The target is a LuxR family transcriptional regulator from Filimonas, possibly just one domain of it.

Target sequence: MEKALRKQLIEEAKNKKSVMGVLSLKNTLTGKQYIEGSLNTDALVNRIRFSLKNGLLKNEALQKDWQELGESCFVFEVVHIVKRDEKLYTNYSKEIQKATTAVIAQQIISNGLLYNEL

Starting nanobody, numbered sequentially along the chain: EVQLVESGGGLVQAGESLRLSCAASGSLFSAKLLGWYRQPPGKQREGVAAIIKNIEPFYAESVKGRFAISKANAKNTVYLQMNSLRPEDTAVYYCKVQKNKKPYWGQGTQVTVSS

Structure prediction before any mutation:
């Protein structure tokens, strides 16, 4: 589904709308991931990168690995998109939280490594 | 410190049911994750079912609709009801609890499903 997700991201960029959904920051050496949902995934990427570069990220394990391994070992990726529904008042925060929890649960079931503290 | 002891495994025929129990030495009320994992012969350990705080139980696709995870906080016990068992469900089943940011694992119980 990465191909379909990529096509969807390109279409969102053409429409100049913020992409909201679930972000993964993946340590490519270990496969360990940090999962976070956002109403604006571009802003989230910028915030996380800024925090990591300045030693300010509160997730100590992720901050430590970033400093030891370097930025090139990490990949940001939107792994789930929550689409806007312009015809209804939708609580997108709840939808994003639900999607974030589902991504984390799938990683737990597949024995994936997570920076997220439970 | 939480100690976990699984029980209820055994040898059954395909189509039968088993109920696994995981008794914990401490309270499960504050646990962030309660789960069952399995290790089939010659394969890596894989997740089967989990209860994560504040969400519905989650299942691997291969067991969805056949297995049910539950907990009894008063008994400090996690259960896995396994229905319509298949030979491919043969594995050592492990209980996992994550509490106070630490994972705890049981010793495992063997489930063998013959055709």
């Amino acid at each position: 589904m990465e191909k379909a997700l990529r096509k969807q991201l390109i279409e969102e960029a053409k429409n100049k709308k913020s992409v909201m959904g679930v972000l993964s920051l993946k340590n490519t050496l270990t496969g360990k991931q940090y999962i976070e949902g956002s109403l604006n995934t571009d802003a989230l990427v910028n915030r996380i990168r800024f925090s990591l570069k300045n030693g300010l990220l509160k997730n100590e394990a992720l901050q430590k690995d970033w400093q030891e391994l370097g930025e090139s070992c990490f990949v940001f990726e939107v792994v789930h998109i929550v689409k806007r529904d312009e015809k209804l008042y939708t609580n997108y925060s709840k939808e994003i939280q639900k999607a974030t929890t589902a991504v984390i649960a799938q990683q737990i079931i597949s024995n994936g490594l997570l920076y997220n503290e439970l | 410190e939480v100690q976990l002891v699984e029980s209820g495994g055994g040898l059954v025929q395909a189509g039968e049911s088993l109920r696994l129990s995981c008794a914990a030495s401490g309270s499960l009320f504050s646990a962030k994750l309660l789960g069952w994992y399995r290790q089939p012969p010659g394969k890596q350990r894989e997740g089967v079912a989990a209860i994560i705080k504040n969400i519905e139980p989650f299942y691997a696709e291969s067991v969805k609709g056949r297995f049910a995870i539950s907990k009894a906080n008063a008994k400090n016990t996690v259960y896995l009801q396994m229905n319509s068992l298949r030979p491919e469900d043969t594995a050592v089943y492990y209980c996992k609890v994550q509490k106070n940011k630490k994972p705890y694992w049981g010793q495992g119980t063997q489930v063998t499903v013959s055709s």

The structures here are computed, not measured, so every effect on binding should be read as a prediction.

What does the mutation F58→L do in the binder's CDR2? The starting design, our first incumbent, has no reliable pose on the target, so F58 has no known partners. The variant is less likely to bind, by the model, and is set aside. It has no reliable pose either, so contacts cannot explain the difference.

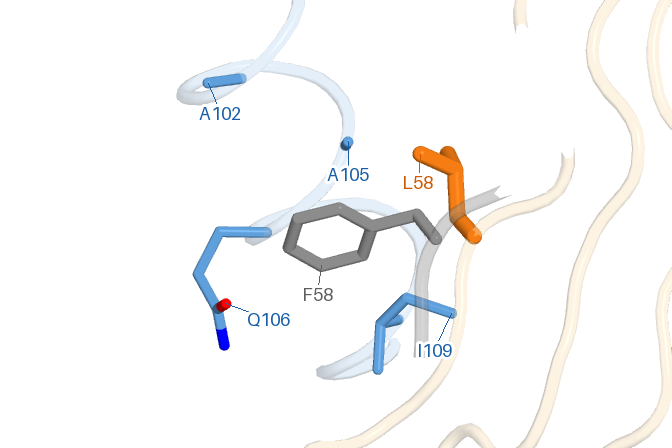
F58→L near target A102, A105, Q106 and I109, with the old side chain in gray, the new one in orange and target residues in blue. Dashes in these pictures mark polar contacts in a single prediction; the description keeps to bonds found in a majority of the models.

How does K101→R fare in the binder's CDR3, where the lysine likewise has no assigned contacts? The mutation is predicted to be tolerated, with no real gain, and the incumbent stays. The positive charge is preserved, and the model still cannot place the nanobody with confidence.

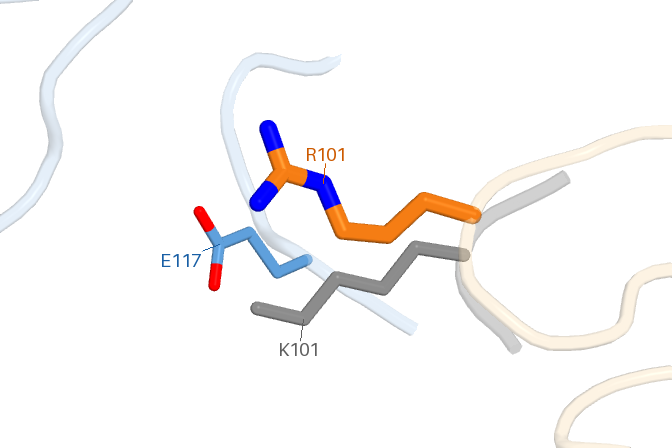
Binder K101→R near target E117.

What about L33→M in CDR1, again with no known partner for the old residue? The variant is about as likely to bind, by the model, and is not kept. Methionine is a more flexible hydrophobic residue of similar size, and the pose remains unsettled.

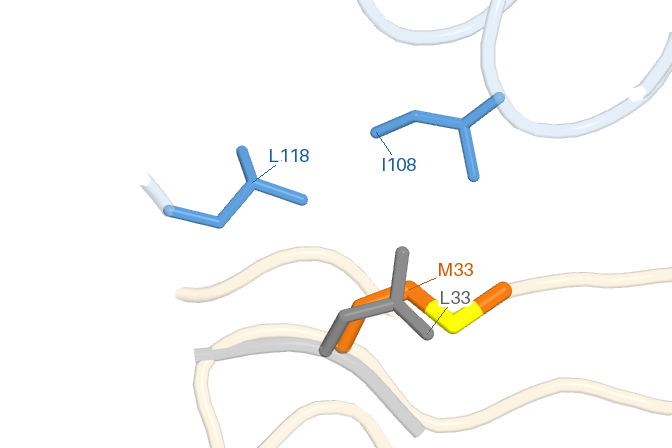
L33→M near target I108 and L118.

What follows from I52→Y, which puts an aromatic ring in place of a CDR2 isoleucine with no established contacts? This variant is a better predicted binder and becomes the incumbent. A credible pose now appears, with Y52 lying against T101, I104 and I108 in a helical stretch of the target and against L118 at the end of its chain. These side chains form a largely hydrophobic surface, and the broad tyrosine ring probably spans it in a way that isoleucine cannot.

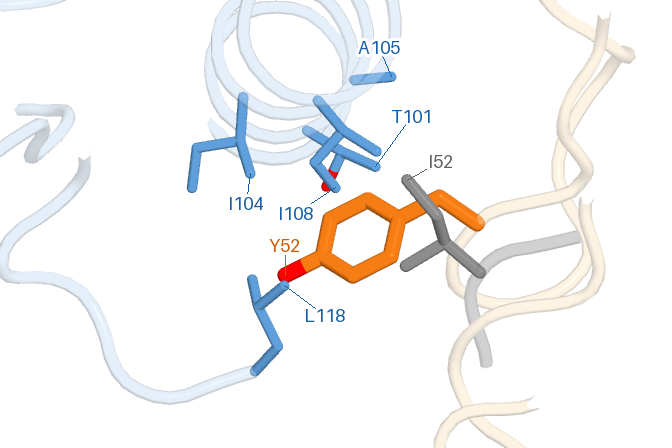
I52→Y with target T101, I104, A105, I108 and L118.

What happens when K53→F and Y59→S are made together in CDR2? In the incumbent, K53 only grazes target T101 and Y59 only grazes target I109. The pair is predicted to be tolerated but brings no advantage, so neither is carried forward. F53 finds no lasting partner, while S59 still brushes I109.

Other contacts shift. Binder Y37 meets target N111, and F58 meets I108 and I109. Meanwhile binder R45 loses its backbone hydrogen bond to N111, A50 leaves I109, and Y52 leaves T101. These changes may offset each other, and the mutated positions both seem peripheral.

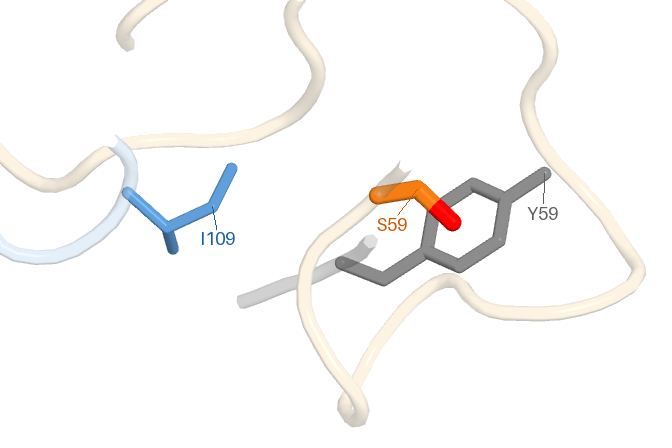
Y59→S beside target I109.

Binder L33 rests against target I108, so what does L33→Y do there? The mutation is predicted to be damaging and is dropped. The model no longer settles on a pose. Tyrosine is bulkier and more rigid than leucine and carries a hydroxyl, so either its shape or its polarity could be a poor match for the space beside I108.

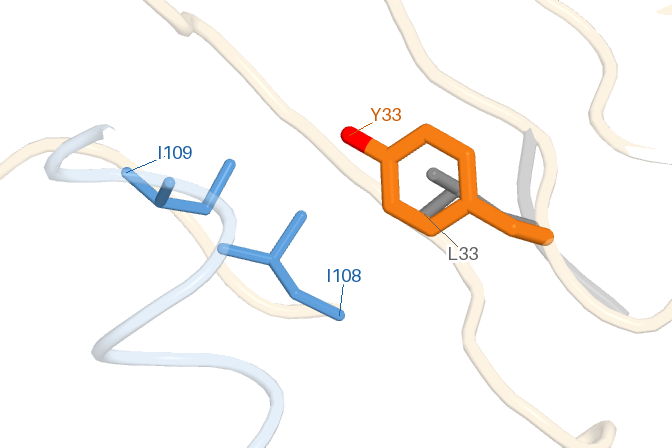
L33→Y near target I108 and I109.

And K32→W, next door in CDR1, where the lysine makes only a glancing contact with target L118? The result is a poorer predicted binder, and K32 stays. The variant cannot be placed reliably. Tryptophan might crowd the edge of the interface or alter the loop's shape, but so faint an original contact says little about the cause.

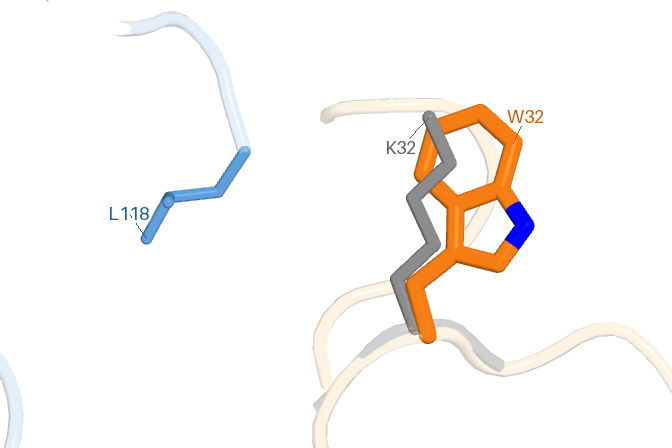
K32→W near target L118, with the variant overlaid on the incumbent's pose.

How does the binder respond to L33→R combined with F58→Q? L33 touches target I108, while F58 lies over target A102 and A105. This variant is much less likely to bind, by the model, and is discarded. No dependable pose remains. Charged and polar groups are costly to bury against nonpolar side chains, which is a plausible explanation, though the loss cannot be divided between the two mutations.

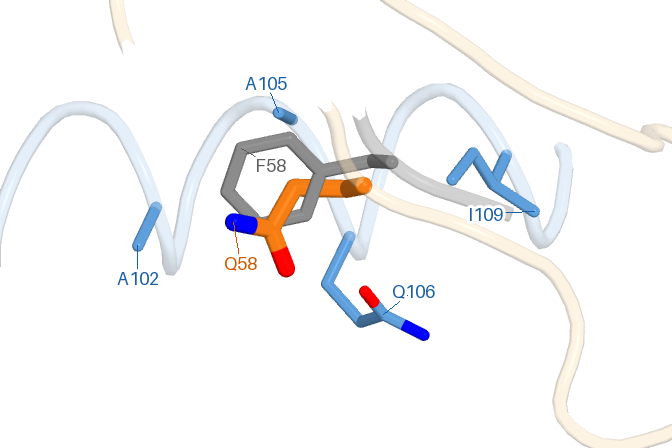
F58→Q near target A102, A105, Q106 and I109.

What if the leucine against target I108 becomes a ring with no hydroxyl, as in L33→F? This is predicted to be damaging, so the incumbent keeps L33. The pose again becomes uncertain. Since phenylalanine and tyrosine both do worse, ring bulk is a likelier problem than the hydroxyl. That reading fits the neutral result for slender methionine, although it came in a design without a settled pose.

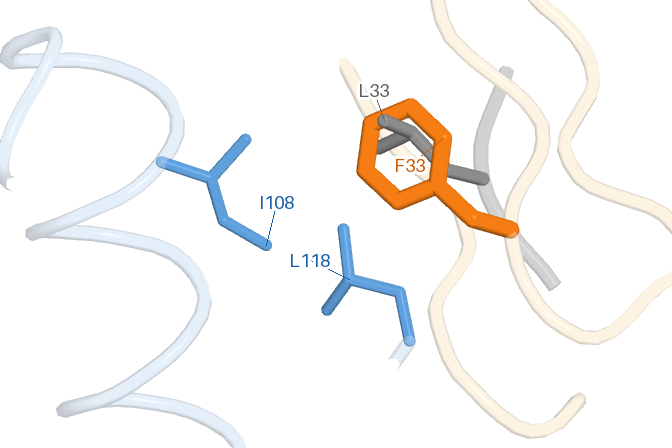
L33→F near target I108 and L118.

What comes of pairing A50→L in CDR2 with Q98→Y in CDR3? Binder A50 touches target I109, and binder Q98 touches target L118. Together the mutations are predicted to be advantageous, and both pass into the new incumbent. L50 reaches A105 and I108 as well as I109, and Y98 keeps the contact with L118. Leucine may fill space that alanine leaves empty, and the ring may cover L118 better than glutamine does, but neither mutation is tested alone.

Binder F58 also shifts from target A102 toward Q106 and I109. A backbone hydrogen bond between binder G47 and target I109 disappears, as does a salt bridge between binder K101 and target E117. The modeled gain thus seems to come from packing, despite the loss of polar contacts.

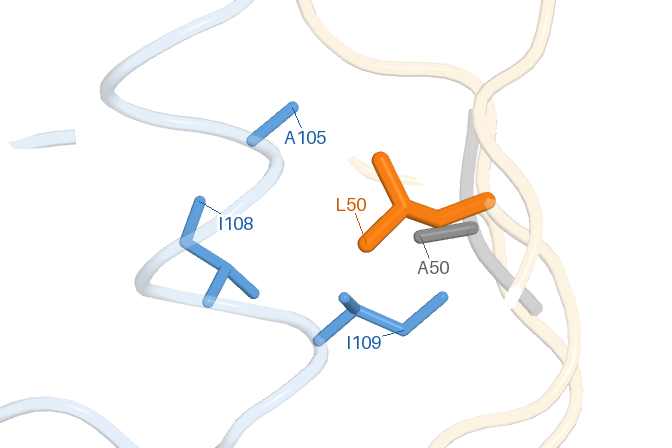
A50→L with target A105, I108 and I109.

Does K101→R behave differently in this incumbent, where the binder's lysine has no persistent target contact? Once more the mutation is predicted to be tolerated without helping, and it is not adopted. R101 just brushes target E117. The charges are complementary, but such a marginal encounter probably contributes little.

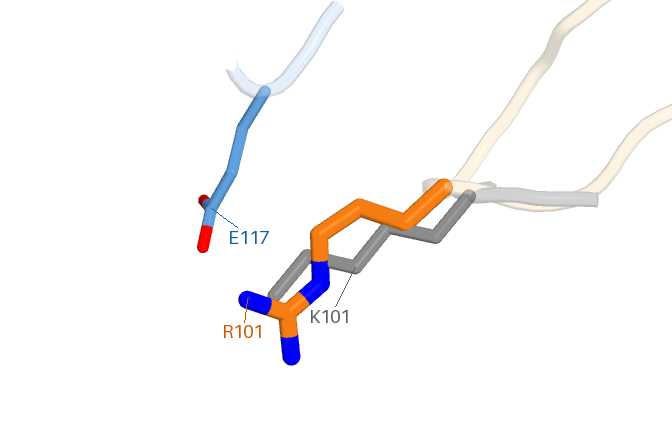
Binder K101→R beside target E117 in the updated design.

Binder Y98 sits against target L118, so how does Y98→K compare? The variant is a poorer predicted binder, and the tyrosine is retained. The new lysine still touches L118, and binder K101 regains its salt bridge with target E117, while binder K32 loses contact with L118. A flat ring probably covers the leucine better than a thin, charged chain does. Whatever the salt bridge adds, it does not make up the difference.

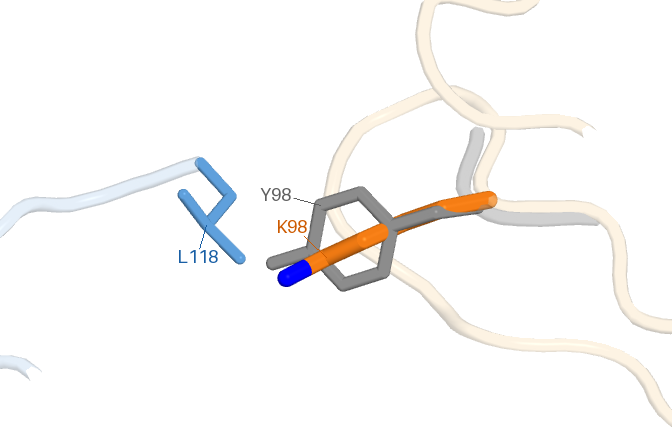
Binder Y98→K beside target L118.

What is the effect of making L50→R and Y52→A at once? L50 contacts target A105, I108 and I109, and Y52 contacts target T101, I104, I108 and L118. The combination is predicted to be severely damaging and is rejected. The model loses its confidence in any pose. Arginine brings a long, charged side chain to a hydrophobic surface, while alanine removes the ring that first gave a credible pose. Either could account for the loss.

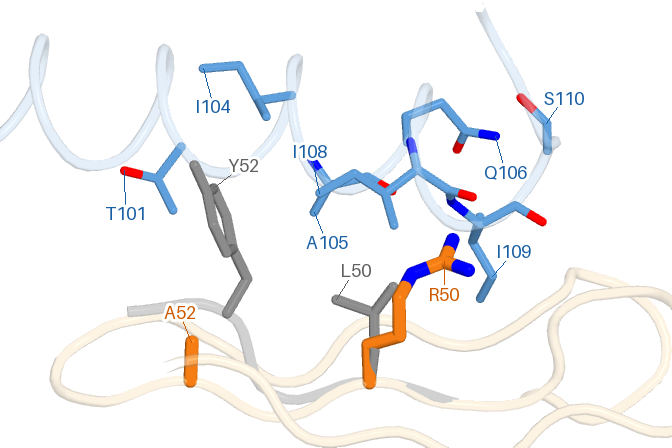
L50→R and Y52→A near target T101, I104, A105, Q106, I108, I109 and S110, with the variant overlaid on the incumbent's pose.

What does Y59→F do, removing the hydroxyl from a binder residue that only skims target I109? The variant is neither more nor less likely to bind, by the model, so Y59 remains. F59 skims I109 in the same way. Binder F58 trades Q106 and I109 for A102, and K32 slips off L118, with little net effect. Together with the earlier serine, this suggests that position 59 has little say in the interface.

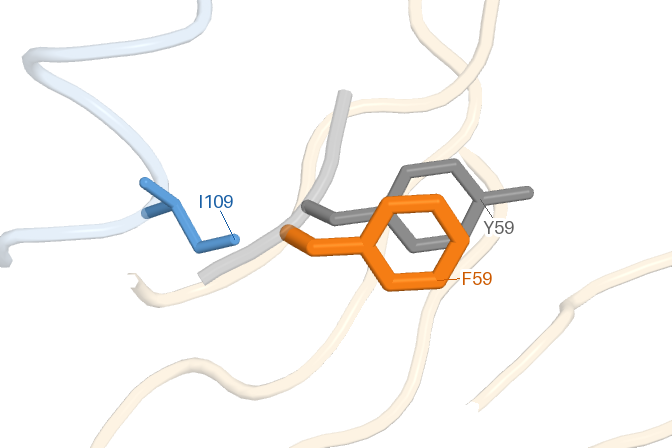
Y59→F beside target I109.

How about L50→W, which enlarges the side chain facing target A105, I108 and I109 while keeping it hydrophobic? This variant is a far poorer predicted binder, and L50 is kept. It has no trustworthy pose. Alanine and leucine both allow a pose here, whereas tryptophan and the arginine-containing variant do not. The likely reason is limited room, with a large side chain holding the nanobody away from the helix.

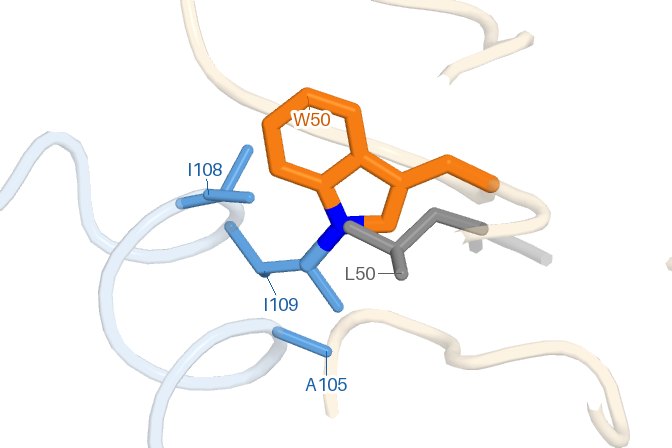
L50→W near target A105, I108 and I109.

What does F58→I do, now that the binder's phenylalanine lies against target A105, Q106 and I109? The variant is more likely to bind, by the model, and takes over as the incumbent. I58 keeps A105 and I109 and lets go of Q106. Nearby, binder I55 gains contact with target A102, while K32 loses L118.

The compact, branched isoleucine may let CDR2 settle more closely along the helix. Smaller size alone is not an explanation, because leucine did worse at this position. That comparison was made in the starting design, so the difference could reflect either side-chain shape or the surrounding residues.

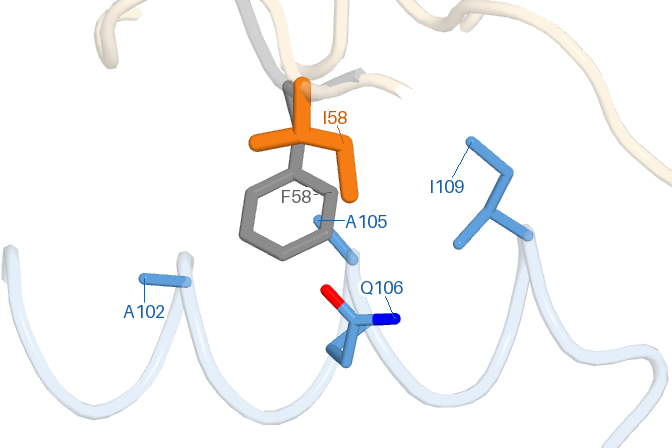
F58→I with target A102, A105, Q106 and I109.

This incumbent is the best design overall, and it carries A50→L, I52→Y, F58→I and Q98→Y. It is a far better predicted binder than the start, although the model is only moderately confident in its interface.

Final sequence: EVQLVESGGGLVQAGESLRLSCAASGSLFSAKLLGWYRQPPGKQREGVALIYKNIEPIYAESVKGRFAISKANAKNTVYLQMNSLRPEDTAVYYCKVYKNKKPYWGQGTQVTVSS

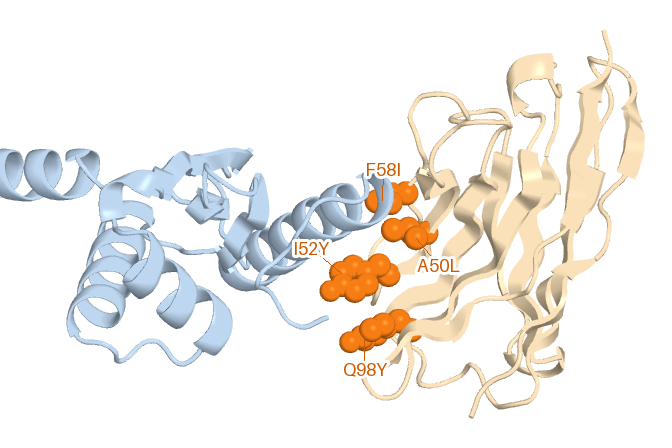
The final complex, with the target in pale blue, the binder in pale orange and the side chains that differ from the start as orange spheres.

The predictions favor a binder that covers the target's helical surface at T101, I104, A105, I108 and I109, together with the terminal L118. CDR2 carries most of this interface. It does best with tyrosine at 52 spanning the helix and L118, a medium-sized leucine at 50 against I108 and I109, and isoleucine at 58 against A105 and I109. Binder I55 extends the contact to target K98, T101 and A102, and K53 also meets T101. From the other loops, the model favors leucine at 33 against I108 and tyrosine at binder position 98 against L118. In the final pose the framework adds backbone hydrogen bonds, from R45 to target N111 and from G47 to target I109.

The predictions argue against aromatic rings at 33, tryptophan at 32 or 50, and lysine at binder position 98. Charged or polar residues at 33, 50 and 58 also look unfavorable, though they appear only in paired mutations. The changes tried at binder positions 53, 59 and 101 offer little, and a salt bridge to E117 seems to matter less than hydrophobic side chains sized to fit the surface.